Reshaping a minibinder against a YciI family protein

The target is a YciI family protein from Actinomycetes, or possibly one domain of it: MFLVLLTYTVPESEIVHLRDAHYAFVDEHFKSGVFQLGGRRVPATGGFILAQGVGRHELAEIMSNDPYLVAGLVKHELIELTPTRCRPALADALGLELGG

The starting binder has 67 residues: SEEERRQRIAEAVVRILERLQALKPKYEADGEDASERINRAIQSVRRFAARNPEAQRLVEEYLRANQ

Predicted starting complex, target first:
């Protein structure tokens, strides 16, 4: 499981030009189930994506197709996570096995 | 460098458009609202590419080859 942090490297006025293309990219990976949750960070310095079901290399390959990254409007960080606590309903939805 | 960044963007713009065009039938099958979203995305990428002469040239070549 990974937390993807996207940080703007340009003013928001530049970001909006590719926002719809970025949403199309994100929607495809939500449909596949690789992306599980996404949104904007507070304060508005960028976005985040919770990803699962792929390793670091495959996730990096997927992210290389993000219009924001392709155009150099953001930089990204892939933070690997080992969940240790989760509400049962969410763990079931994510397919998490919590060993302890 | 900025020149390397501009070249990378130009080379990748066609990849972005190829992916959006491949998604278009799926969005159109989902209805008018979804069709508008994918068309808006394609239009926005084309406007973005127009700000970079090399990207615009590659976009025009791509569109011509895929008519």
């Amino acid at each position: 499981m990974f937390l993807v942090l996207l940080t703007y490297t340009v003013p928001e006025s530049e970001i909006v030009h590719l926002r719809d293309a970025h949403y199309a990219f994100v929607d495809e990976h939500f449909k596949s189930g690789v992306f599980q949750l996404g949104g904007r960070r507070v304060p508005a310095t960028g976005g985040f994506i919770l990803a699962q079901g792929v390793g670091r290399h495959e996730l990096a390959e997927i992210m290389s197709n993000d219009p924001y990254l392709v155009a150099g409007l953001v930089k990204h960080e892939l933070i690997e996570l080992t969940p240790t606590r989760c509400r049962p309903a969410l763990a079931d939805a994510l397919g998490l096995e919590l060993g302890g | 460098s900025e020149e390397e960044r501009r070249q990378r963007i130009a080379e990748a713009v066609v990849r972005i458009l190829e992916r959006l065009q491949a998604l278009k039938p799926k969005y159109e099958a989902d209805g008018e609202d979804a069709s508008e979203r994918i068309n808006r995305a394609i239009q926005s990428v084309r406007r973005f590419a127009a700000r970079n002469p090399e990207a615009q040239r590659l976009v025009e070549e791509y569109l011509r080859a895929n008519q």

The site is mostly helical, spanning the target's Glu14 to Lys31 and Ser64 to Leu73, and the binder meets it with its first two helices. All structures here are computed, and every effect on binding comes from calculation rather than experiment. The starting binder serves as the current lead until a design surpasses it.

The first design carries Ala12→Phe in helix 1, where alanine rests against target Val70. What this mutation produces is weaker predicted binding. No reliable complex emerges, perhaps because the ring needs more room than alanine leaves.

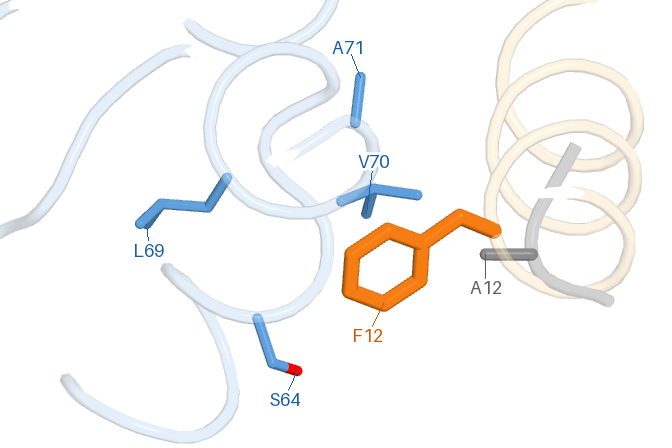
Ala12→Phe overlaid on the earlier pose near target Ser64, Leu69, Val70 and Ala71, with the old side chain gray, the new one orange and target residues blue. Only one of the repeated predictions is pictured each time, with dashes for its possible hydrogen bonds; the text goes by what most predictions agree on, which may be fewer bonds.

Arg51→Leu replaces a helix 2 arginine that forms a salt bridge with target Glu14. My reading is that predicted affinity hardly differs. Leucine only grazes target His17, and binder Arg40 also loses its bridge to target Asp20, so neither ion pair seems essential.

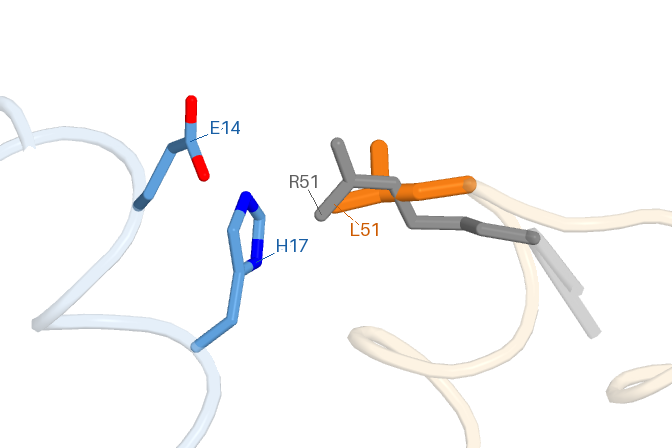
Arg51→Leu beside target Glu14 and His17.

Ala12→Val puts a branched side chain in place of the alanine facing target Val70. Following this mutation, the target is expected to be bound less well than by the current lead. The binder has no dependable pose, suggesting that even modest bulk is hard to accommodate here.

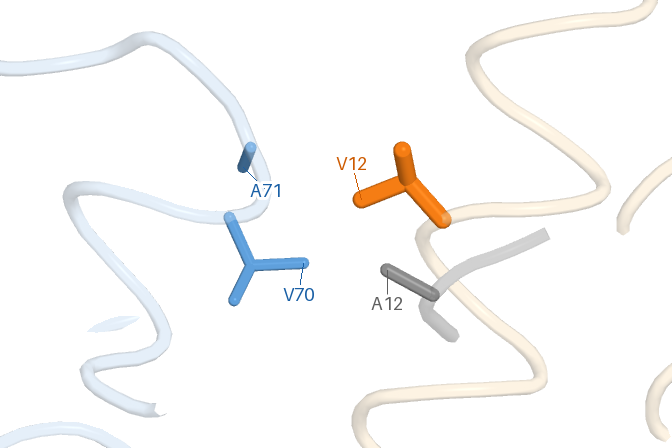
Ala12→Val beside target Val70 and Ala71.

The next design combines Leu23→Lys in helix 1 with Ala41→Gly in helix 2, whose original residues lie against target Glu28 and Asp20, respectively. Relative to the current lead, the pair does essentially nothing to modelled binding. Lysine adds a salt bridge to Glu28, while glycine only brushes target Asp20 and Ala21. Binder Arg37 pairs with target Asp27, and binder Ser44 and Arg47 engage Asp20. These gains may offset lost packing, but the two mutations cannot be separated.

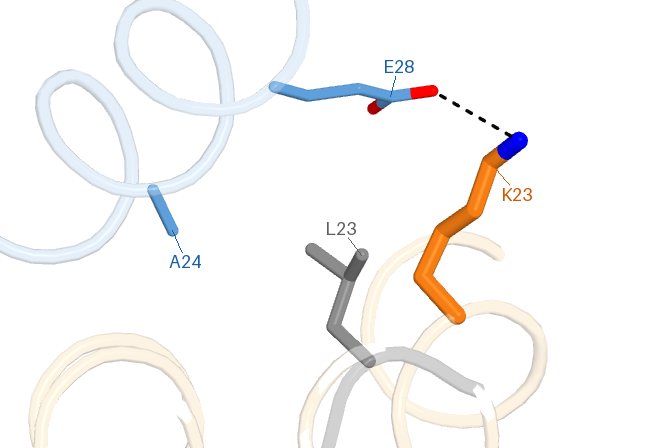
Leu23→Lys beside target Ala24 and Glu28.

Ile16→Glu alters a helix 1 residue nestled against target Pro67 and Val70. Carrying it, the binder is predicted to interact more weakly than the current lead. No trustworthy pose results, plausibly because a carboxylate is costly to bury against nonpolar side chains.

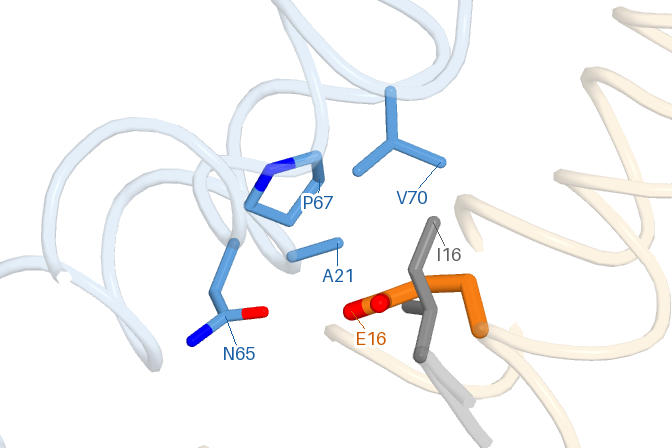
Ile16→Glu among target Ala21, Asn65, Pro67 and Val70.

Arg5→Leu changes a helix 1 residue with no persistent target contact. The result is much the same computed binding. Leucine also stays clear of the target, consistent with a position outside the interface. Elsewhere, binder Tyr27 settles on target Ala24 and binder Arg40 leaves target Asp20.

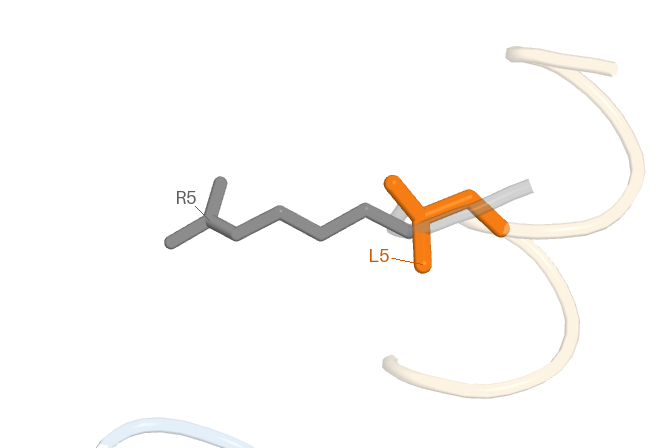
Arg5→Leu with the old binder overlaid on the new pose and no target residue near enough to draw.

Ile16→Phe and Arg51→Met together replace the isoleucine on target Pro67 and Val70 and the arginine paired with target Glu14. I read the prediction as a probable loss in affinity. The complex cannot be placed with confidence. Since position 51 tolerates leucine, the bulky ring at 16 is the likelier cause, though it is not tested alone.

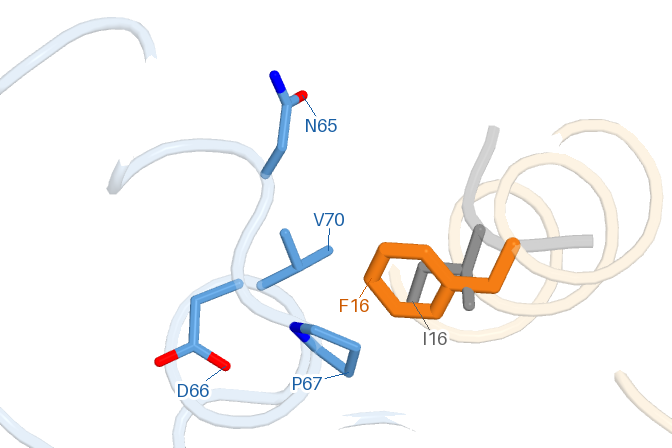
Ile16→Phe near target Asn65, Asp66, Pro67 and Val70.

Another design joins Tyr27→Leu with Ala41→Val. The helix 1 tyrosine lightly touches target Ala24, Asp27, Glu28 and Lys31, and the alanine sits against target Asp20. After both mutations, the target is expected to be held less well than by the current lead. No convincing pose remains, and either the missing ring or crowding by valine could be responsible.

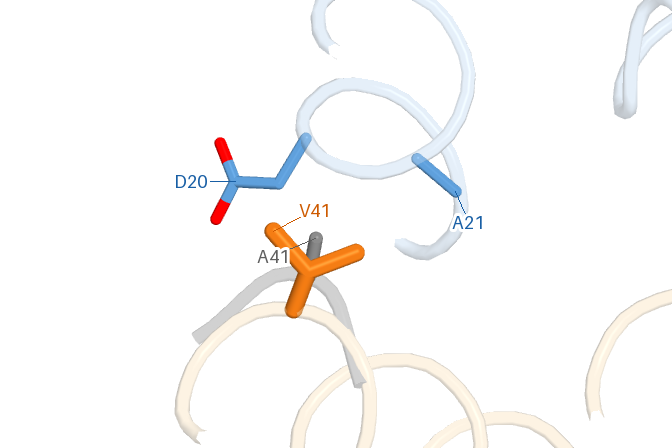
Ala41→Val beside target Asp20 and Ala21.

Ala12→Leu and Arg19→Asn both fall in helix 1, where the alanine meets target Val70 and the arginine skims target His29. This variant reduces predicted binding relative to the current lead. Its pose is uncertain, as with the other enlargements at position 12, although asparagine may share the blame.

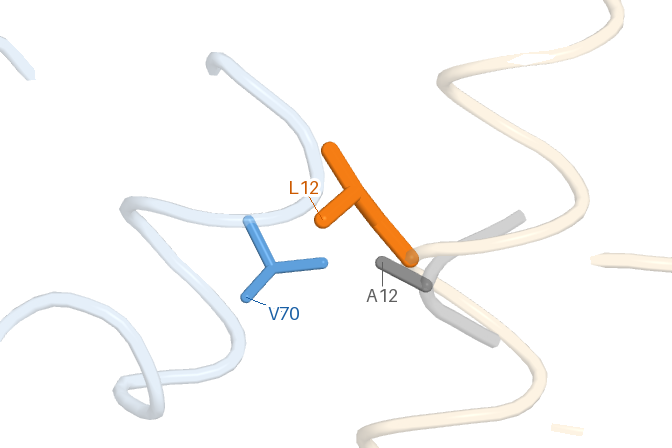
Ala12→Leu beside target Val70.

Arg40→His replaces a helix 2 arginine that both leans on target Asp20 and forms a salt bridge with it. With histidine, the modelled interaction roughly matches that of the current lead. Contact with Asp20 becomes marginal, while binder Tyr27 gains packing on target Ala24. The bridge again looks dispensable, perhaps because water competes for these charges.

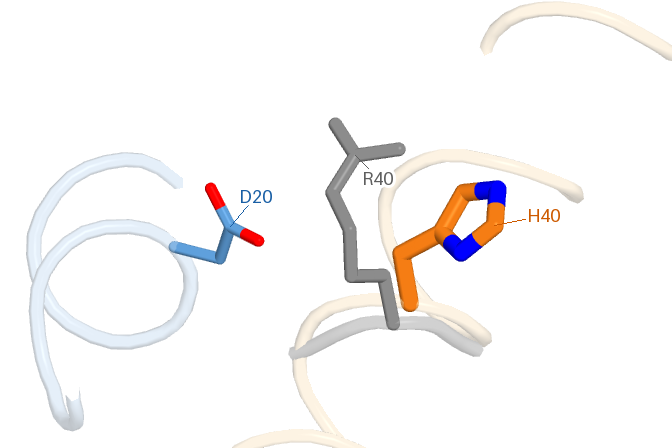
Arg40→His beside target Asp20.

Arg40→Trp exchanges the same partner of target Asp20 for a large aromatic residue. This yields weaker predicted binding. No reliable pose is found, and since histidine is tolerated, tryptophan's rigid bulk is a better explanation than the lost charge.

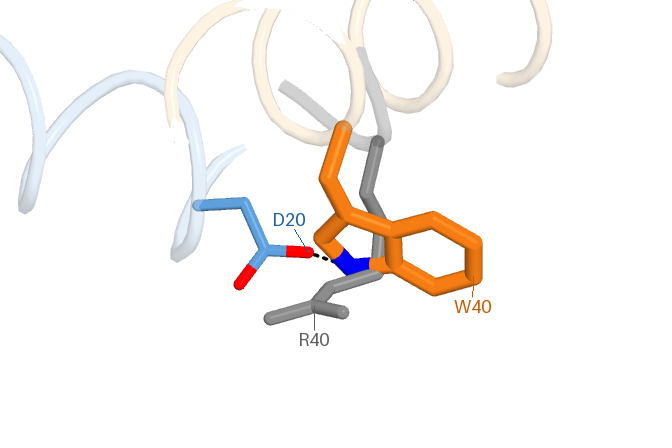
Arg40→Trp beside target Asp20.

Ser44→Thr adds a methyl group to a helix 2 residue in faint contact with target His17 and Asp20. The calculation points, in my reading, to lower affinity. The binder lacks a settled pose, and the original contacts are too slight to explain why.

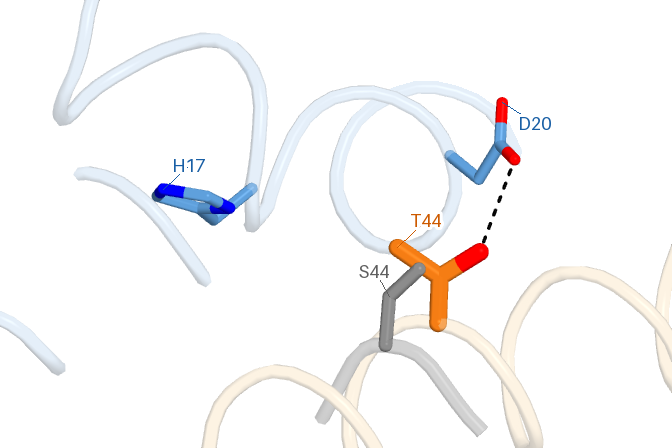
Ser44→Thr beside target His17 and Asp20.

Arg19→Tyr replaces the arginine that skims target His29. Following this mutation, the target is predicted to be bound far better, and the design becomes the current lead. Tyrosine packs against target Phe25 and Asn65, while binder Arg15 and Tyr27 gain contact with target Val70 and Ala24, respectively. The ring probably covers a partly nonpolar surface that arginine left unused, engaging both stretches of the site at once.

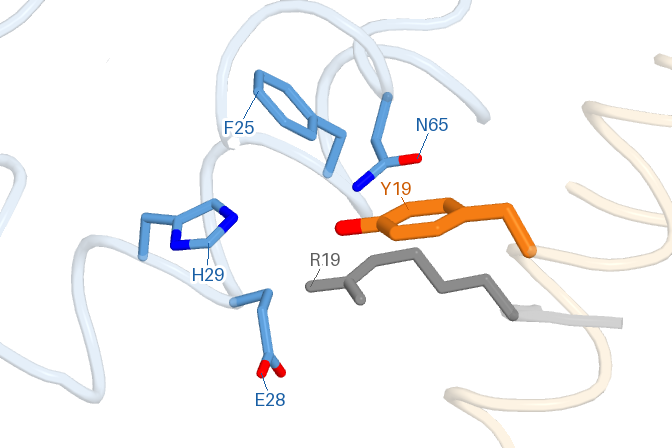
Arg19→Tyr among target Phe25, Glu28, His29 and Asn65.

With Tyr19 retained, Ile16→Leu swaps the residue on target Pro67 and Val70 for its isomer. The variant greatly reduces computed binding relative to the current lead. Leucine keeps both partners, but binder Leu20 loses target Ala21, which binder Ala41 now touches. Binder Phe48 also leaves target His17, and the Arg40 bridge to target Asp20 breaks. Different branching may shift how both helices sit.

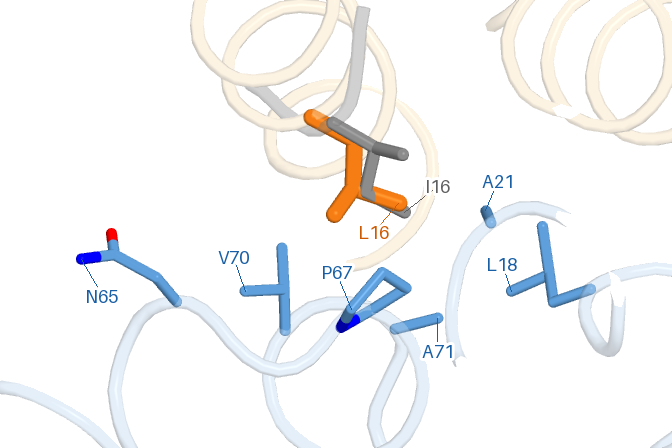
Ile16→Leu among target Leu18, Ala21, Asn65, Pro67, Val70 and Ala71.

Ile16→Met offers target Pro67 and Val70 an unbranched chain in place of isoleucine. Carrying it, the binder forms a far weaker predicted interaction than the current lead. Methionine reaches both residues, yet target Ala21 again trades binder Leu20 for Ala41. Binder Phe48 loses target His17 and gains Ala71, and binder Tyr27 slips off target Ala24. Isoleucine's shape seems to matter beyond its hydrophobicity.

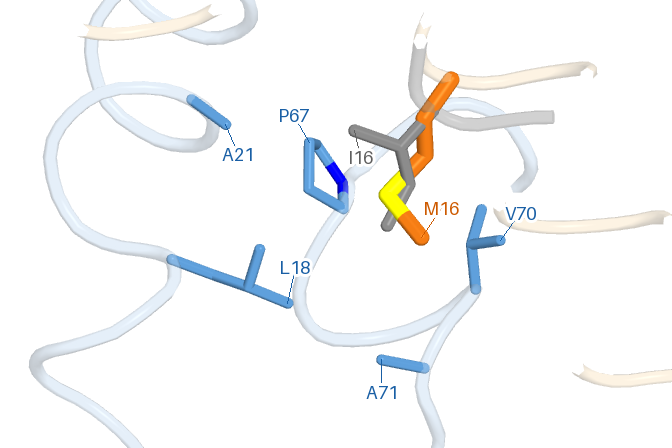
Ile16→Met among target Leu18, Ala21, Pro67, Val70 and Ala71.

Phe48→Tyr and Arg51→Leu come together in helix 2. In the current lead, the phenylalanine lies on target His17 and Leu18, while the arginine pairs with target Glu14 and packs and hydrogen bonds with His17. The pair produces tighter predicted binding, and both mutations enter the current lead. Tyrosine keeps the ring's contacts and adds packing and a hydrogen bond with Glu14, leucine grazes His17, and binder Ile16 gains target Leu18. The hydroxyl plausibly takes over arginine's role at Glu14. Arg51→Leu alone was neutral in the starting binder, which points toward tyrosine without isolating its effect.

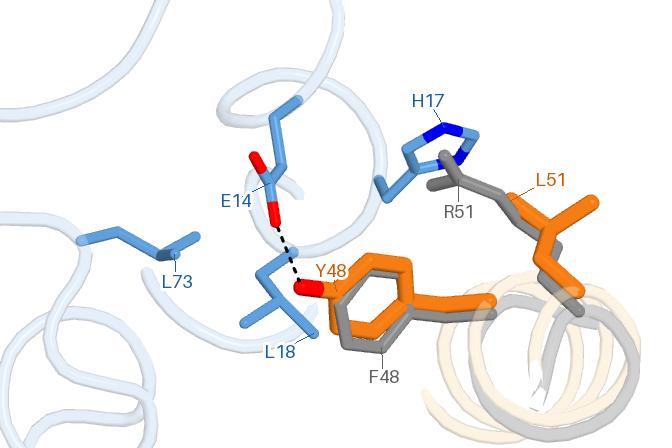
Phe48→Tyr and Arg51→Leu near target Glu14, His17, Leu18 and Leu73.

Tyr27→Phe removes the hydroxyl from a residue that now rests on target Ala24 and hydrogen bonds to its backbone. I read this as a predicted gain in affinity, making the design the current lead. Phenylalanine lies against target Ala24 and Asp27, binder Asp30 meets target Lys31, and binder Arg37 forms a salt bridge with Asp27. Giving up the hydrogen bond may let the ring and its neighbours settle more closely.

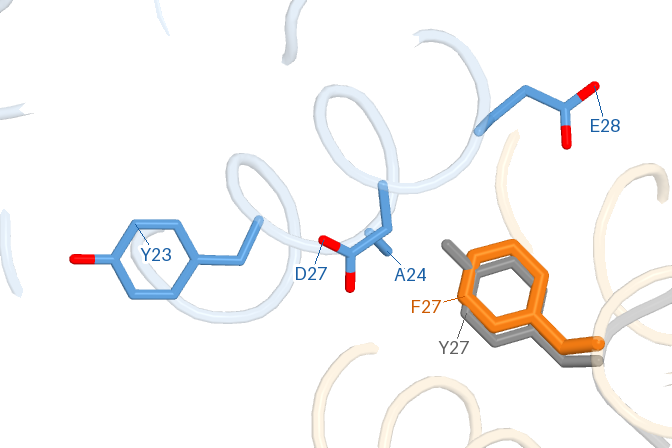
Tyr27→Phe near target Tyr23, Ala24, Asp27 and Glu28.

This last design is the best overall. It carries Arg19→Tyr, Tyr27→Phe, Phe48→Tyr and Arg51→Leu, has a confidently modelled interface, and is predicted to bind far better than the starting binder.

Its sequence is: SEEERRQRIAEAVVRILEYLQALKPKFEADGEDASERINRAIQSVRRYAALNPEAQRLVEEYLRANQ

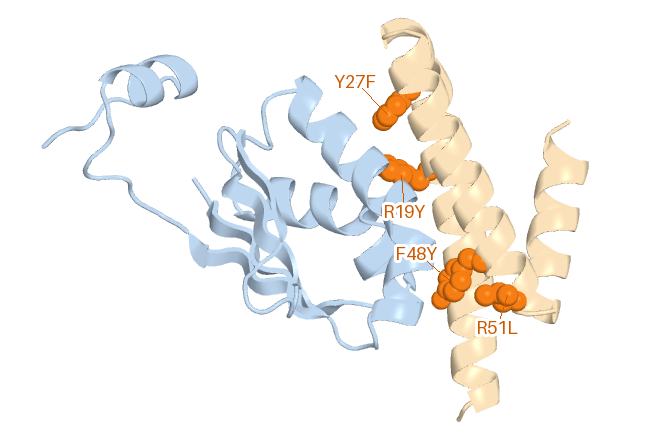
The final complex, with the target pale blue, the binder pale orange and the side chains changed from the start as orange spheres.

For this target, the predictions favor a small residue at binder position 12 and isoleucine at 16 against the target's nonpolar patch around Pro67 and Val70. They favor aromatic rings at three positions: tyrosine at 19 against target Phe25 and Asn65, phenylalanine at 27 over target Ala24 and Asp27, and, alongside Leu51, tyrosine at 48 reaching target Glu14, His17 and Leu18. Charged partners complement target Asp20, Asp27, Glu28 and Lys31, although the bridges from binder positions 40 and 51 appear expendable. The predictions argue against enlarging binder position 12, replacing Ile16 even with a similar hydrophobic residue, and placing tryptophan at 40 or threonine at 44.